The starting design was a nanobody that sat against a Paenibacillus response regulator, with CDR2 beside a helix and CDR3 lying along the neighbouring strand. All the structures and binding outcomes described here were computed, and none was measured in an assay.

Target sequence: MEAGIHREFPTMSKKINENINVALVDRDSEWCCRFAKLLETETDIHLINTSATKEEAVRASLQLDVDVVVVNATLQPSGCDGLDATKDILAKKDVPVITVASSADPEVIVEAITVGAVNFISKADM

Starting nanobody: EVQLVESGGGLVQAGGSLRLSCAASGRDDSIEYVGWFRQAPGKERTFVARISWSSGSTYYADSVKGRFTISRDNAKNTVYLQMNSLKPEDTAIYYCAAGSLPGAFEDWDYWGQGTQVTVSS

Folding the sequences together gives this model.
């Protein structure tokens, strides 16, 4: 997992101080806590914000010093609202976006890349 | 359940320094972050700084970077905010907060009562 975290962030802009600030967009608070704890095992990758909606995610991405955004493809039970969040964030800020989802559904992977995500992570692999 | 008690606020001249303390008591194993927010008169409560309880990693709002330092003493269950080079714009009620995830002030689980910091010009 730790090696995978660094591998999943390969194109991130290098900062002089070596810290990488992550914003997470996901409704699943238990998974968010596990993700936060995983990142805290690294000395150079930090979760700085969590959001549960598209609107919150866009606002946080613009207001905070975010180096990478991790977005769940499905922020609503019945939709792929996270892919819309990816489009909205990228329309306003040049920041890498990584899509996360419960499974590696090929249709979701293709759509994530189509809207501009730089990578995809299955929650099952974490 | 966690109780947070702030101390160290007061009146200081611009350019001066203050150190705020946040003593935590009680227990909640889900808590990972402790941080500071501030609220100026007539404004929303805004983020200042936070520290991870387990790792010590820190994050600061742009307006305080280089001037404020957050730190922890796990043996005393206390988080500190060292505020240097204070400006009148730093005048606010400072609140300590604790939570399992970082986010807007609505997302933090526990709050102290606040301590007033007033910076005179």
């Amino acid at each position: 997992m730790e090696a995978g975290i660094h591998r999943e962030f390969p194109t991130m802009s290098k900062k002089i101080n070596e810290n990488i600030n992550v914003a997470l967009v996901d409704r699943d608070s238990e998974w968010c806590c596990r993700f936060a704890k995983l990142l805290e095992t690294e000395t150079d990758i930090h979760l700085i914000n969590t959001s549960a909606t598209k609107e919150e995610a866009v606002r946080a991405s613009l207001q905070l010093d975010v180096d990478v955004v991790v977005v769940n493809a499905t922020l609503q039970p019945s939709g792929c609202d996270g892919l819309d969040a990816t489009k909205d964030i990228l329309a306003k800020k040049d920041v890498p976006v990584i899509t996360v989802a419960s499974s590696a559904d090929p249709e979701v992977i293709v759509e994530a890349i189509t809207v501009g995500a730089v990578n995809f992570i299955s929650k099952a692999d974490m | 359940e966690v109780q947070l008690v702030e101390s160290g606020g007061g009146l200081v001249q611009a350019g001066g320094s203050l150190r705020l303390s946040c003593a935590a008591s009680g227990r909640d194993d889900s808590i990972e972050y402790v941080g500071w927010f501030r609220q100026a008169p007539g404004k929303e409560r805004t983020f200042v700084a936070r520290i991870s309880w387990s790792s010590g990693s820190t994050y600061y709002a742009d307006s305080v970077k280089g001037r404020f330092t957050i730190s922890r003493d796990n043996a005393k269950n206390t988080v500190y905010l060292q505020m240097n080079s204070l400006k009148p714009e730093d005048t606010a009620i400072y609140y300590c907060a604790a939570g399992s995830l970082p986010g807007a002030f609505e997302d933090w689980d526990y709050w102290g009562q606040g301590t007033q910091v007033t910076v005179s010009s």

Residues are numbered sequentially along each chain, not by an antibody scheme. In CDR3, Leu101 rested on target Cys32, Cys33 and Thr50, while Pro102 covered target Leu47 to Asn49 and hydrogen-bonded through its backbone to Thr50. Binder Arg50 and Tyr59 bonded to the target's backbone. Target Glu40 accepted hydrogen bonds from binder Tyr33, Ser55 and Ser57, but also had the binder's like-charged Glu32 nearby.

The first round, S52Y+L101G, changed a serine that grazed target Glu40 and the leucine on the target's cysteines. Predicted recognition of the target was far poorer, and no reliable pose emerged. Glycine would remove the leucine's packing and tyrosine might crowd the helix, so either could have been responsible.

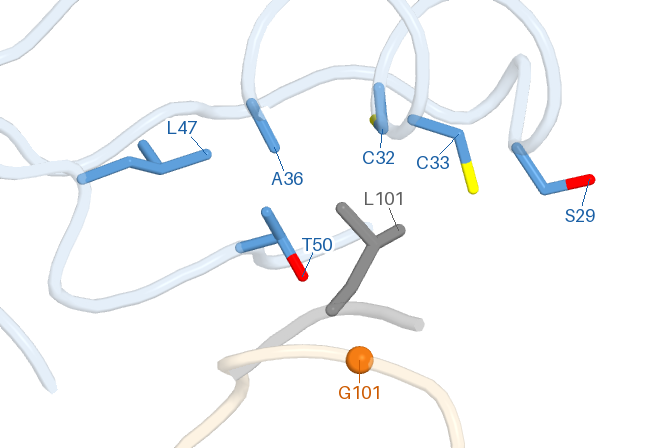
L101G beside target Cys32, Cys33 and Thr50, with the old side chain gray, the new residue orange and target residues blue. These views use one predicted model apiece and draw its polar contacts as dashes; the text counts only contacts that most of the models share.

P102K+G103R replaced the proline on the target strand and a glycine that brushed target Asn49 and Thr50. Computed affinity was lower than for the starting design, and the placement was uncertain. Two long cationic side chains may have disturbed a turn suited to proline and glycine.

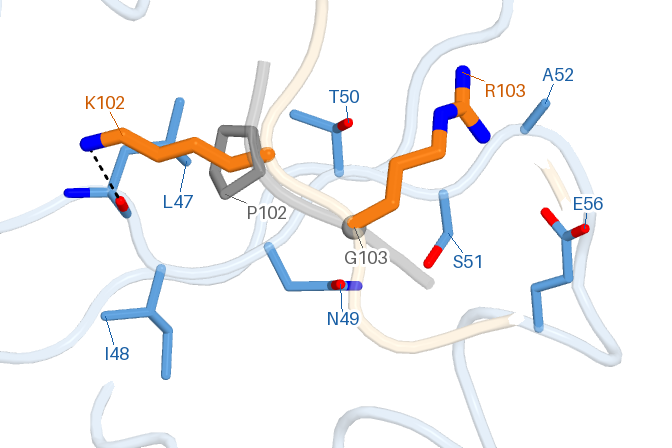
P102K+G103R along target Leu47 to Ala52.

S55K+S57N changed two serines bonded to target Glu40, the second also touching His46. With these changes, the starting design was expected to remain the better binder. The variant found no convincing pose, so a lysine near the glutamate apparently did not compensate for replacing two short hydroxyl donors.

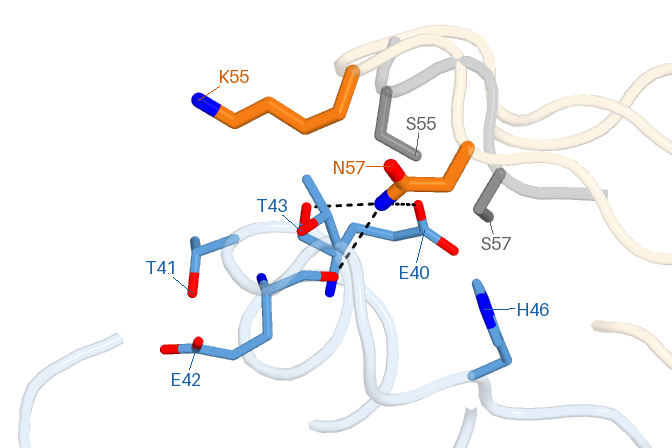
S55K+S57N near target Glu40 and His46.

S52K+S57H changed the serine grazing target Glu40 and the one spanning Glu40 and His46. Predicted recognition was better, making this the best design so far. Lys52 formed a salt bridge with target Glu40, and His57 lay against target His46. Binder Tyr33 and Ser55 lost their bonds to the glutamate, while Ala104 gained contacts with target Asn49 and Leu64, and Phe105 with target Arg59. The benefit could have come from either new side chain or from the closer seating of CDR3.

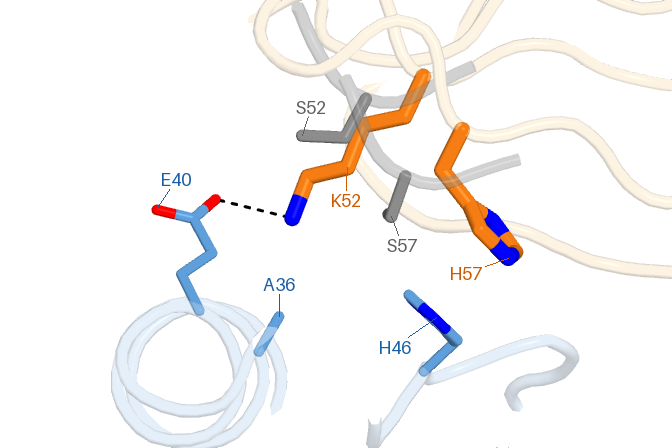
S52K+S57H with target Ala36, Glu40 and His46.

On that background, L101S+F105L altered the leucine on the cysteines and the phenylalanine lying on target Arg59, Ala60 and Gln63. Modelled affinity was far lower than for the best design so far, with no dependable pose. Shrinking both side chains probably stripped CDR3 of much of its hydrophobic contact.

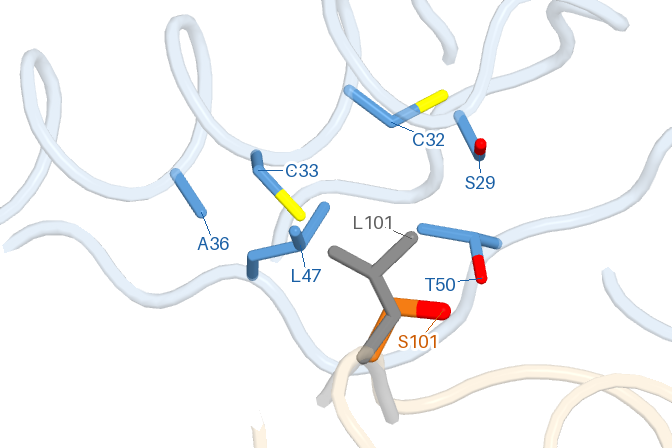
L101S, overlaid on the earlier pose, beside target Cys32, Cys33 and Thr50.

S54V+F105L paired the same phenylalanine change with replacement of a serine at the fringe of target Glu40. The best design so far was predicted to remain much the better binder, and the variant could not be placed reliably. Two losses sharing F105L cast suspicion on removing the ring, although neither isolated it.

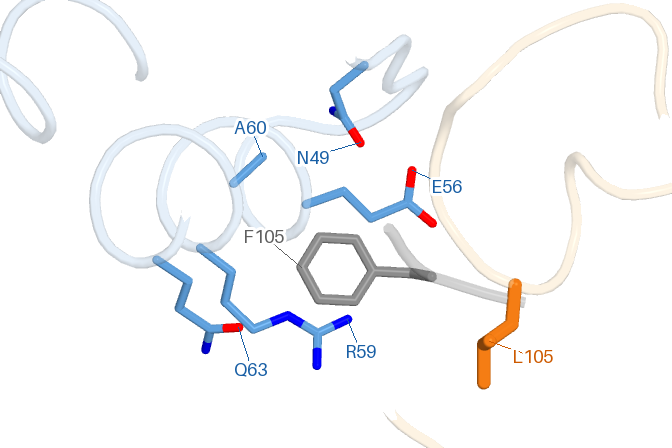
F105L, overlaid on the earlier pose, near target Arg59, Ala60 and Gln63.

L101T+D107H changed the leucine on the cysteines and an aspartate close to target Glu56. In this variant, predicted recognition was poorer. Thr101 kept the leucine's partners and added a hydrogen bond to target Thr50, while His107 only skimmed the target. These contacts did not explain the loss, though threonine offers less nonpolar surface.

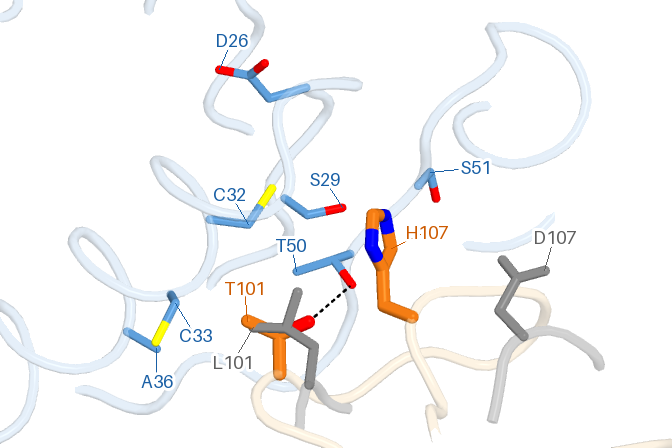
L101T+D107H with target Cys32, Cys33, Thr50 and Ser51.

S100L+L101F enlarged a serine that scarcely reached target Cys33 and the leucine packed next to it. Computed affinity was far lower. Leu100 still hardly touched the target, and Phe101 met the same three residues as before. The contacts gave no clear reason, but a rigid ring may fit this patch less well.

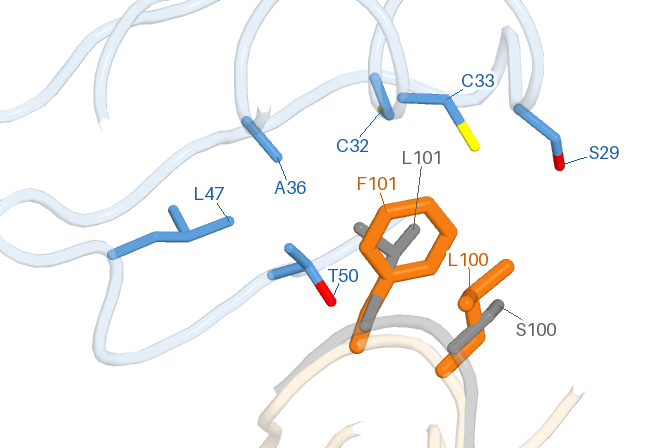
S100L+L101F facing target Cys32, Cys33 and Thr50.

E32S+K52S removed both the glutamate near target Glu40 and the lysine bridged to it. The variant was predicted to outperform the best design so far and was carried forward. Ser32 made no lasting contact, binder Ser52 and Ser55 hydrogen-bonded to target Glu40, and Phe105 reached target Leu64, while Pro102 lost its packing on target Asn49. Relief of charge repulsion was a plausible cause, and the salt bridge was evidently dispensable here. Only E32S and S57H now differed from the start.

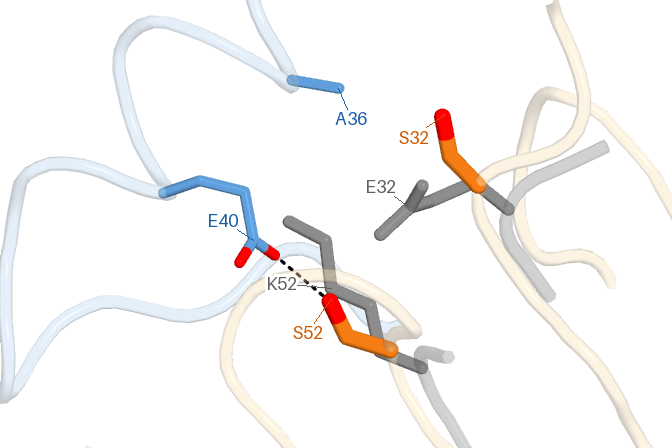
E32S+K52S near target Ala36 and Glu40.

Y33K+H57S replaced a tyrosine that in this design was again bonded to target Glu40, and the histidine on target His46. Predicted recognition was far poorer, with no trustworthy pose. Losing two rings may have cost packing, either against the target or within the binder.

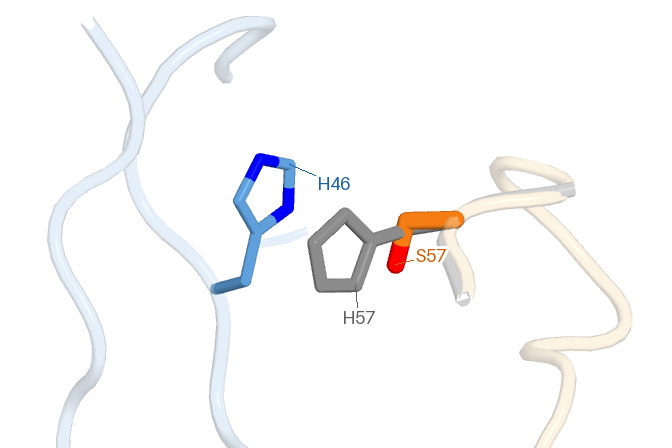
H57S, overlaid on the earlier pose, beside target His46.

H57S+P102V changed that histidine together with the proline on target Leu47, Ile48 and Thr50. Modelled affinity was far lower, and the placement was unresolved. Valine lacks the ring that probably held the backbone ready to bond, but H57S could also have contributed.

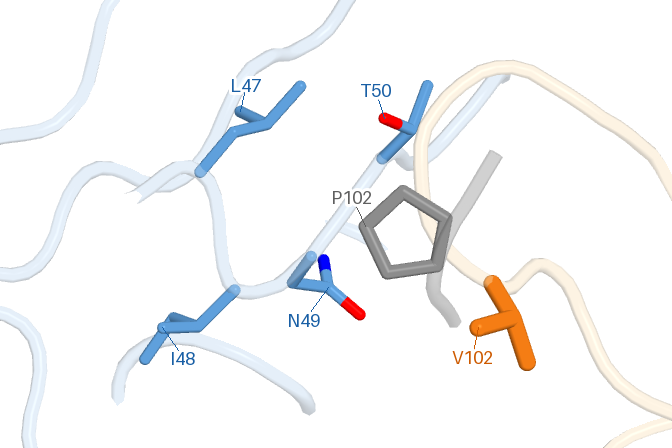
P102V against target Leu47 to Thr50.

R50H+Y59S replaced the arginine bonded to the backbone of target Leu47 and the tyrosine contacting target Ile48 and Asp65. The variant was expected to roughly match the best design so far, which was kept. The pose shifted, with both new residues on target Ile48 and His50 bonding to its backbone. Bonds to target Glu40 and one to Thr50 were lost, but new contacts with target Leu47, Leu64 and Asn19 seemingly compensated.

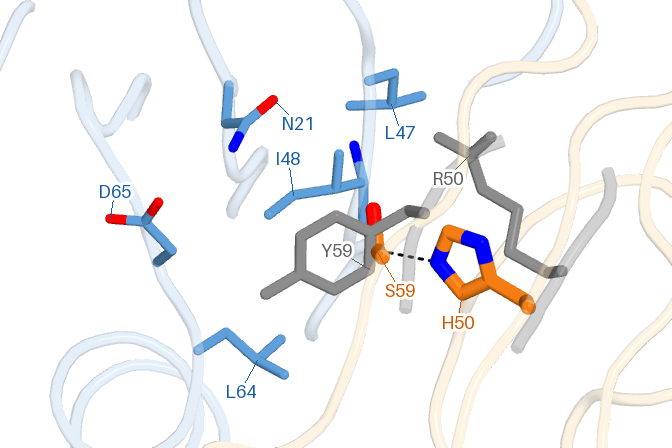
R50H+Y59S with target Leu47, Ile48 and Asp65.

G103L+E106F changed the glycine skimming the target strand and a glutamate that touched target Ser51, bonded to the Ala52 backbone and lay near Glu56. Predicted recognition was far poorer, and no clear pose emerged. Both variants that replaced Gly103 had lost ground, suggesting little room there, although each carried a second change.

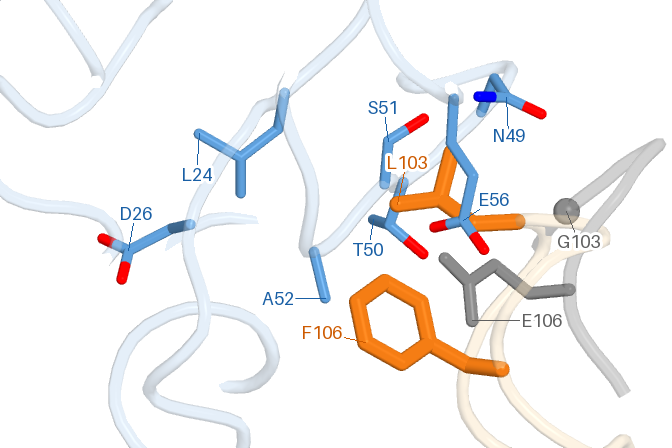
G103L+E106F, overlaid on the earlier pose, near target Asn49 to Ala52 and Glu56.

S100Y+L101H replaced the serine beside target Cys33 and the leucine on both cysteines. Computed affinity was lower. Tyr100 leaned on target Cys33, while His101 left that residue, stayed on Cys32 and bonded to Thr50. Contacts with target Gln63 and Ser51 also disappeared. As with threonine, an added hydrogen bond may have been a poor exchange for leucine's fit.

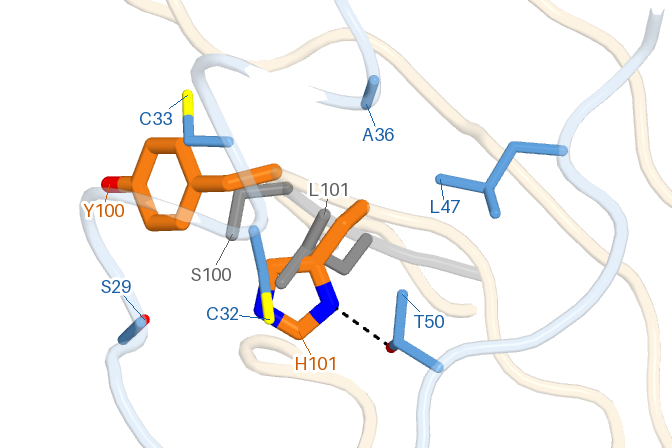
S100Y+L101H beside target Cys32, Cys33 and Thr50.

S55A+F105R changed a serine bonded to target Glu40 and the ring covering target Arg59, Ala60, Gln63 and Leu64. The best design so far was predicted to stay far ahead, and the variant had no settled pose. A hydrogen bond donor was gone, and the new arginine could have been repelled by target Arg59.

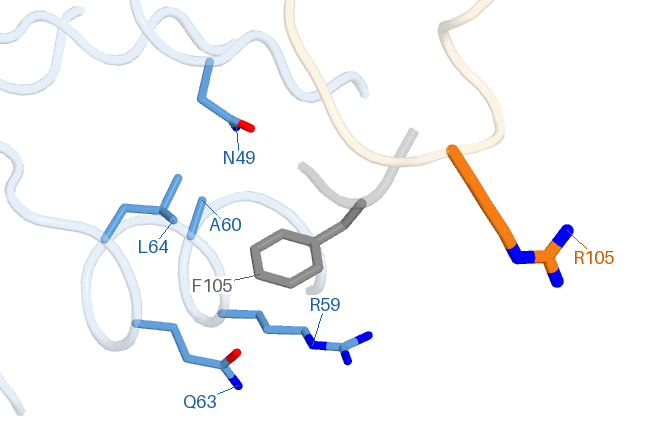
F105R, overlaid on the earlier pose, facing target Arg59, Ala60, Gln63 and Leu64.

S100R+E106N replaced the serine at the edge of target Cys33 and the glutamate contacting target Ser51 and Ala52 near Glu56. Predicted recognition was better, and both changes were kept. Arg100 lay on target Cys33, bonded to Ser29 and formed a salt bridge with Glu30. Asn106 merely brushed target Thr50, and binder Ser52 lost its bond to target Glu40. The new charge pair, the removal of repulsion, or both could explain the gain.

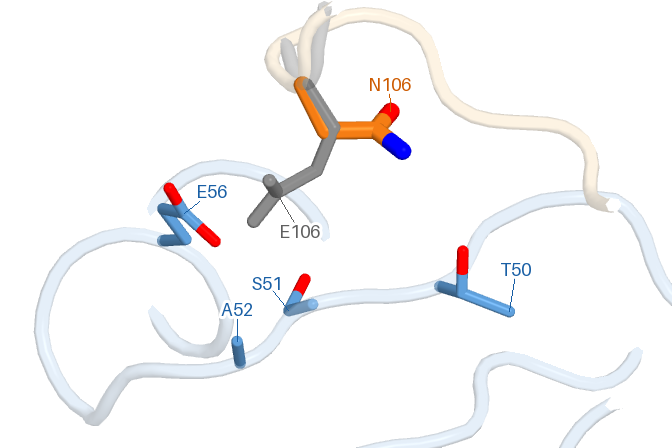
E106N near target Thr50, Ser51, Ala52 and Glu56.

Y59K+F105E changed the tyrosine on target Ile48 and Asp65 and the phenylalanine on the target's Arg59 to Leu64 patch. Modelled affinity was far lower, with no credible pose. Although both new charges had potential partners nearby, they probably could not replace aromatic packing.

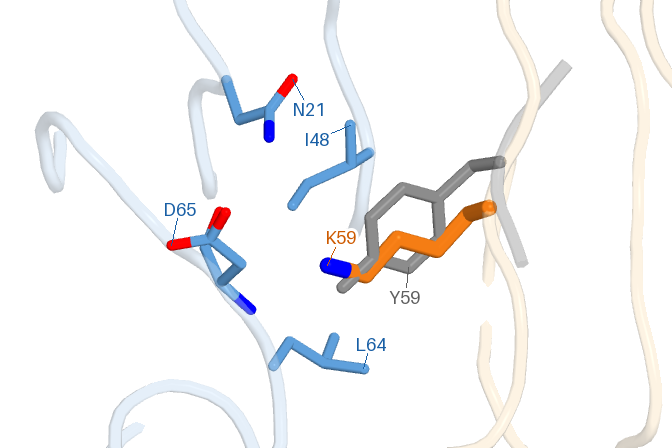
Y59K with target Asn21, Ile48, Leu64 and Asp65.

The best design overall came from the sixteenth round. It carried E32S+S57H+S100R+E106N and was predicted to bind far better than the start. Its confidently modelled interface also included a hydrogen bond from binder Ser54 to target Glu40 and a salt bridge from framework Glu44 to target Arg59.

Final nanobody: EVQLVESGGGLVQAGGSLRLSCAASGRDDSISYVGWFRQAPGKERTFVARISWSSGHTYYADSVKGRFTISRDNAKNTVYLQMNSLKPEDTAIYYCAAGRLPGAFNDWDYWGQGTQVTVSS

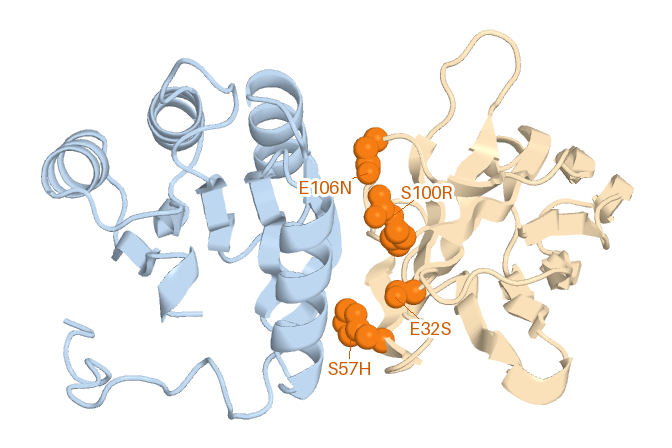
The whole final complex, with the target pale blue, the binder pale orange and side chains that differ from the start as orange spheres.

Since changes always came in pairs, individual preferences remain inferences. The predictions favored a nonpolar CDR3 core, with Leu101 on the target's Cys32 and Cys33, Pro102 and a small Gly103 along the strand, and aromatic Phe105 on the Arg59 to Leu64 patch. Around it they favored His57 against target His46, a long cation at binder position 100 reaching target Glu30, and neutral polar residues at 32 and 106, near target Glu40 and Glu56. Small hydroxyl donors in CDR2 suited target Glu40, while binder Arg50 and Tyr59 could be replaced together if the pose shifted. The predictions argued against acids facing the target's glutamates, bulk at binder position 103, and every replacement tried for Leu101, Pro102 or Phe105.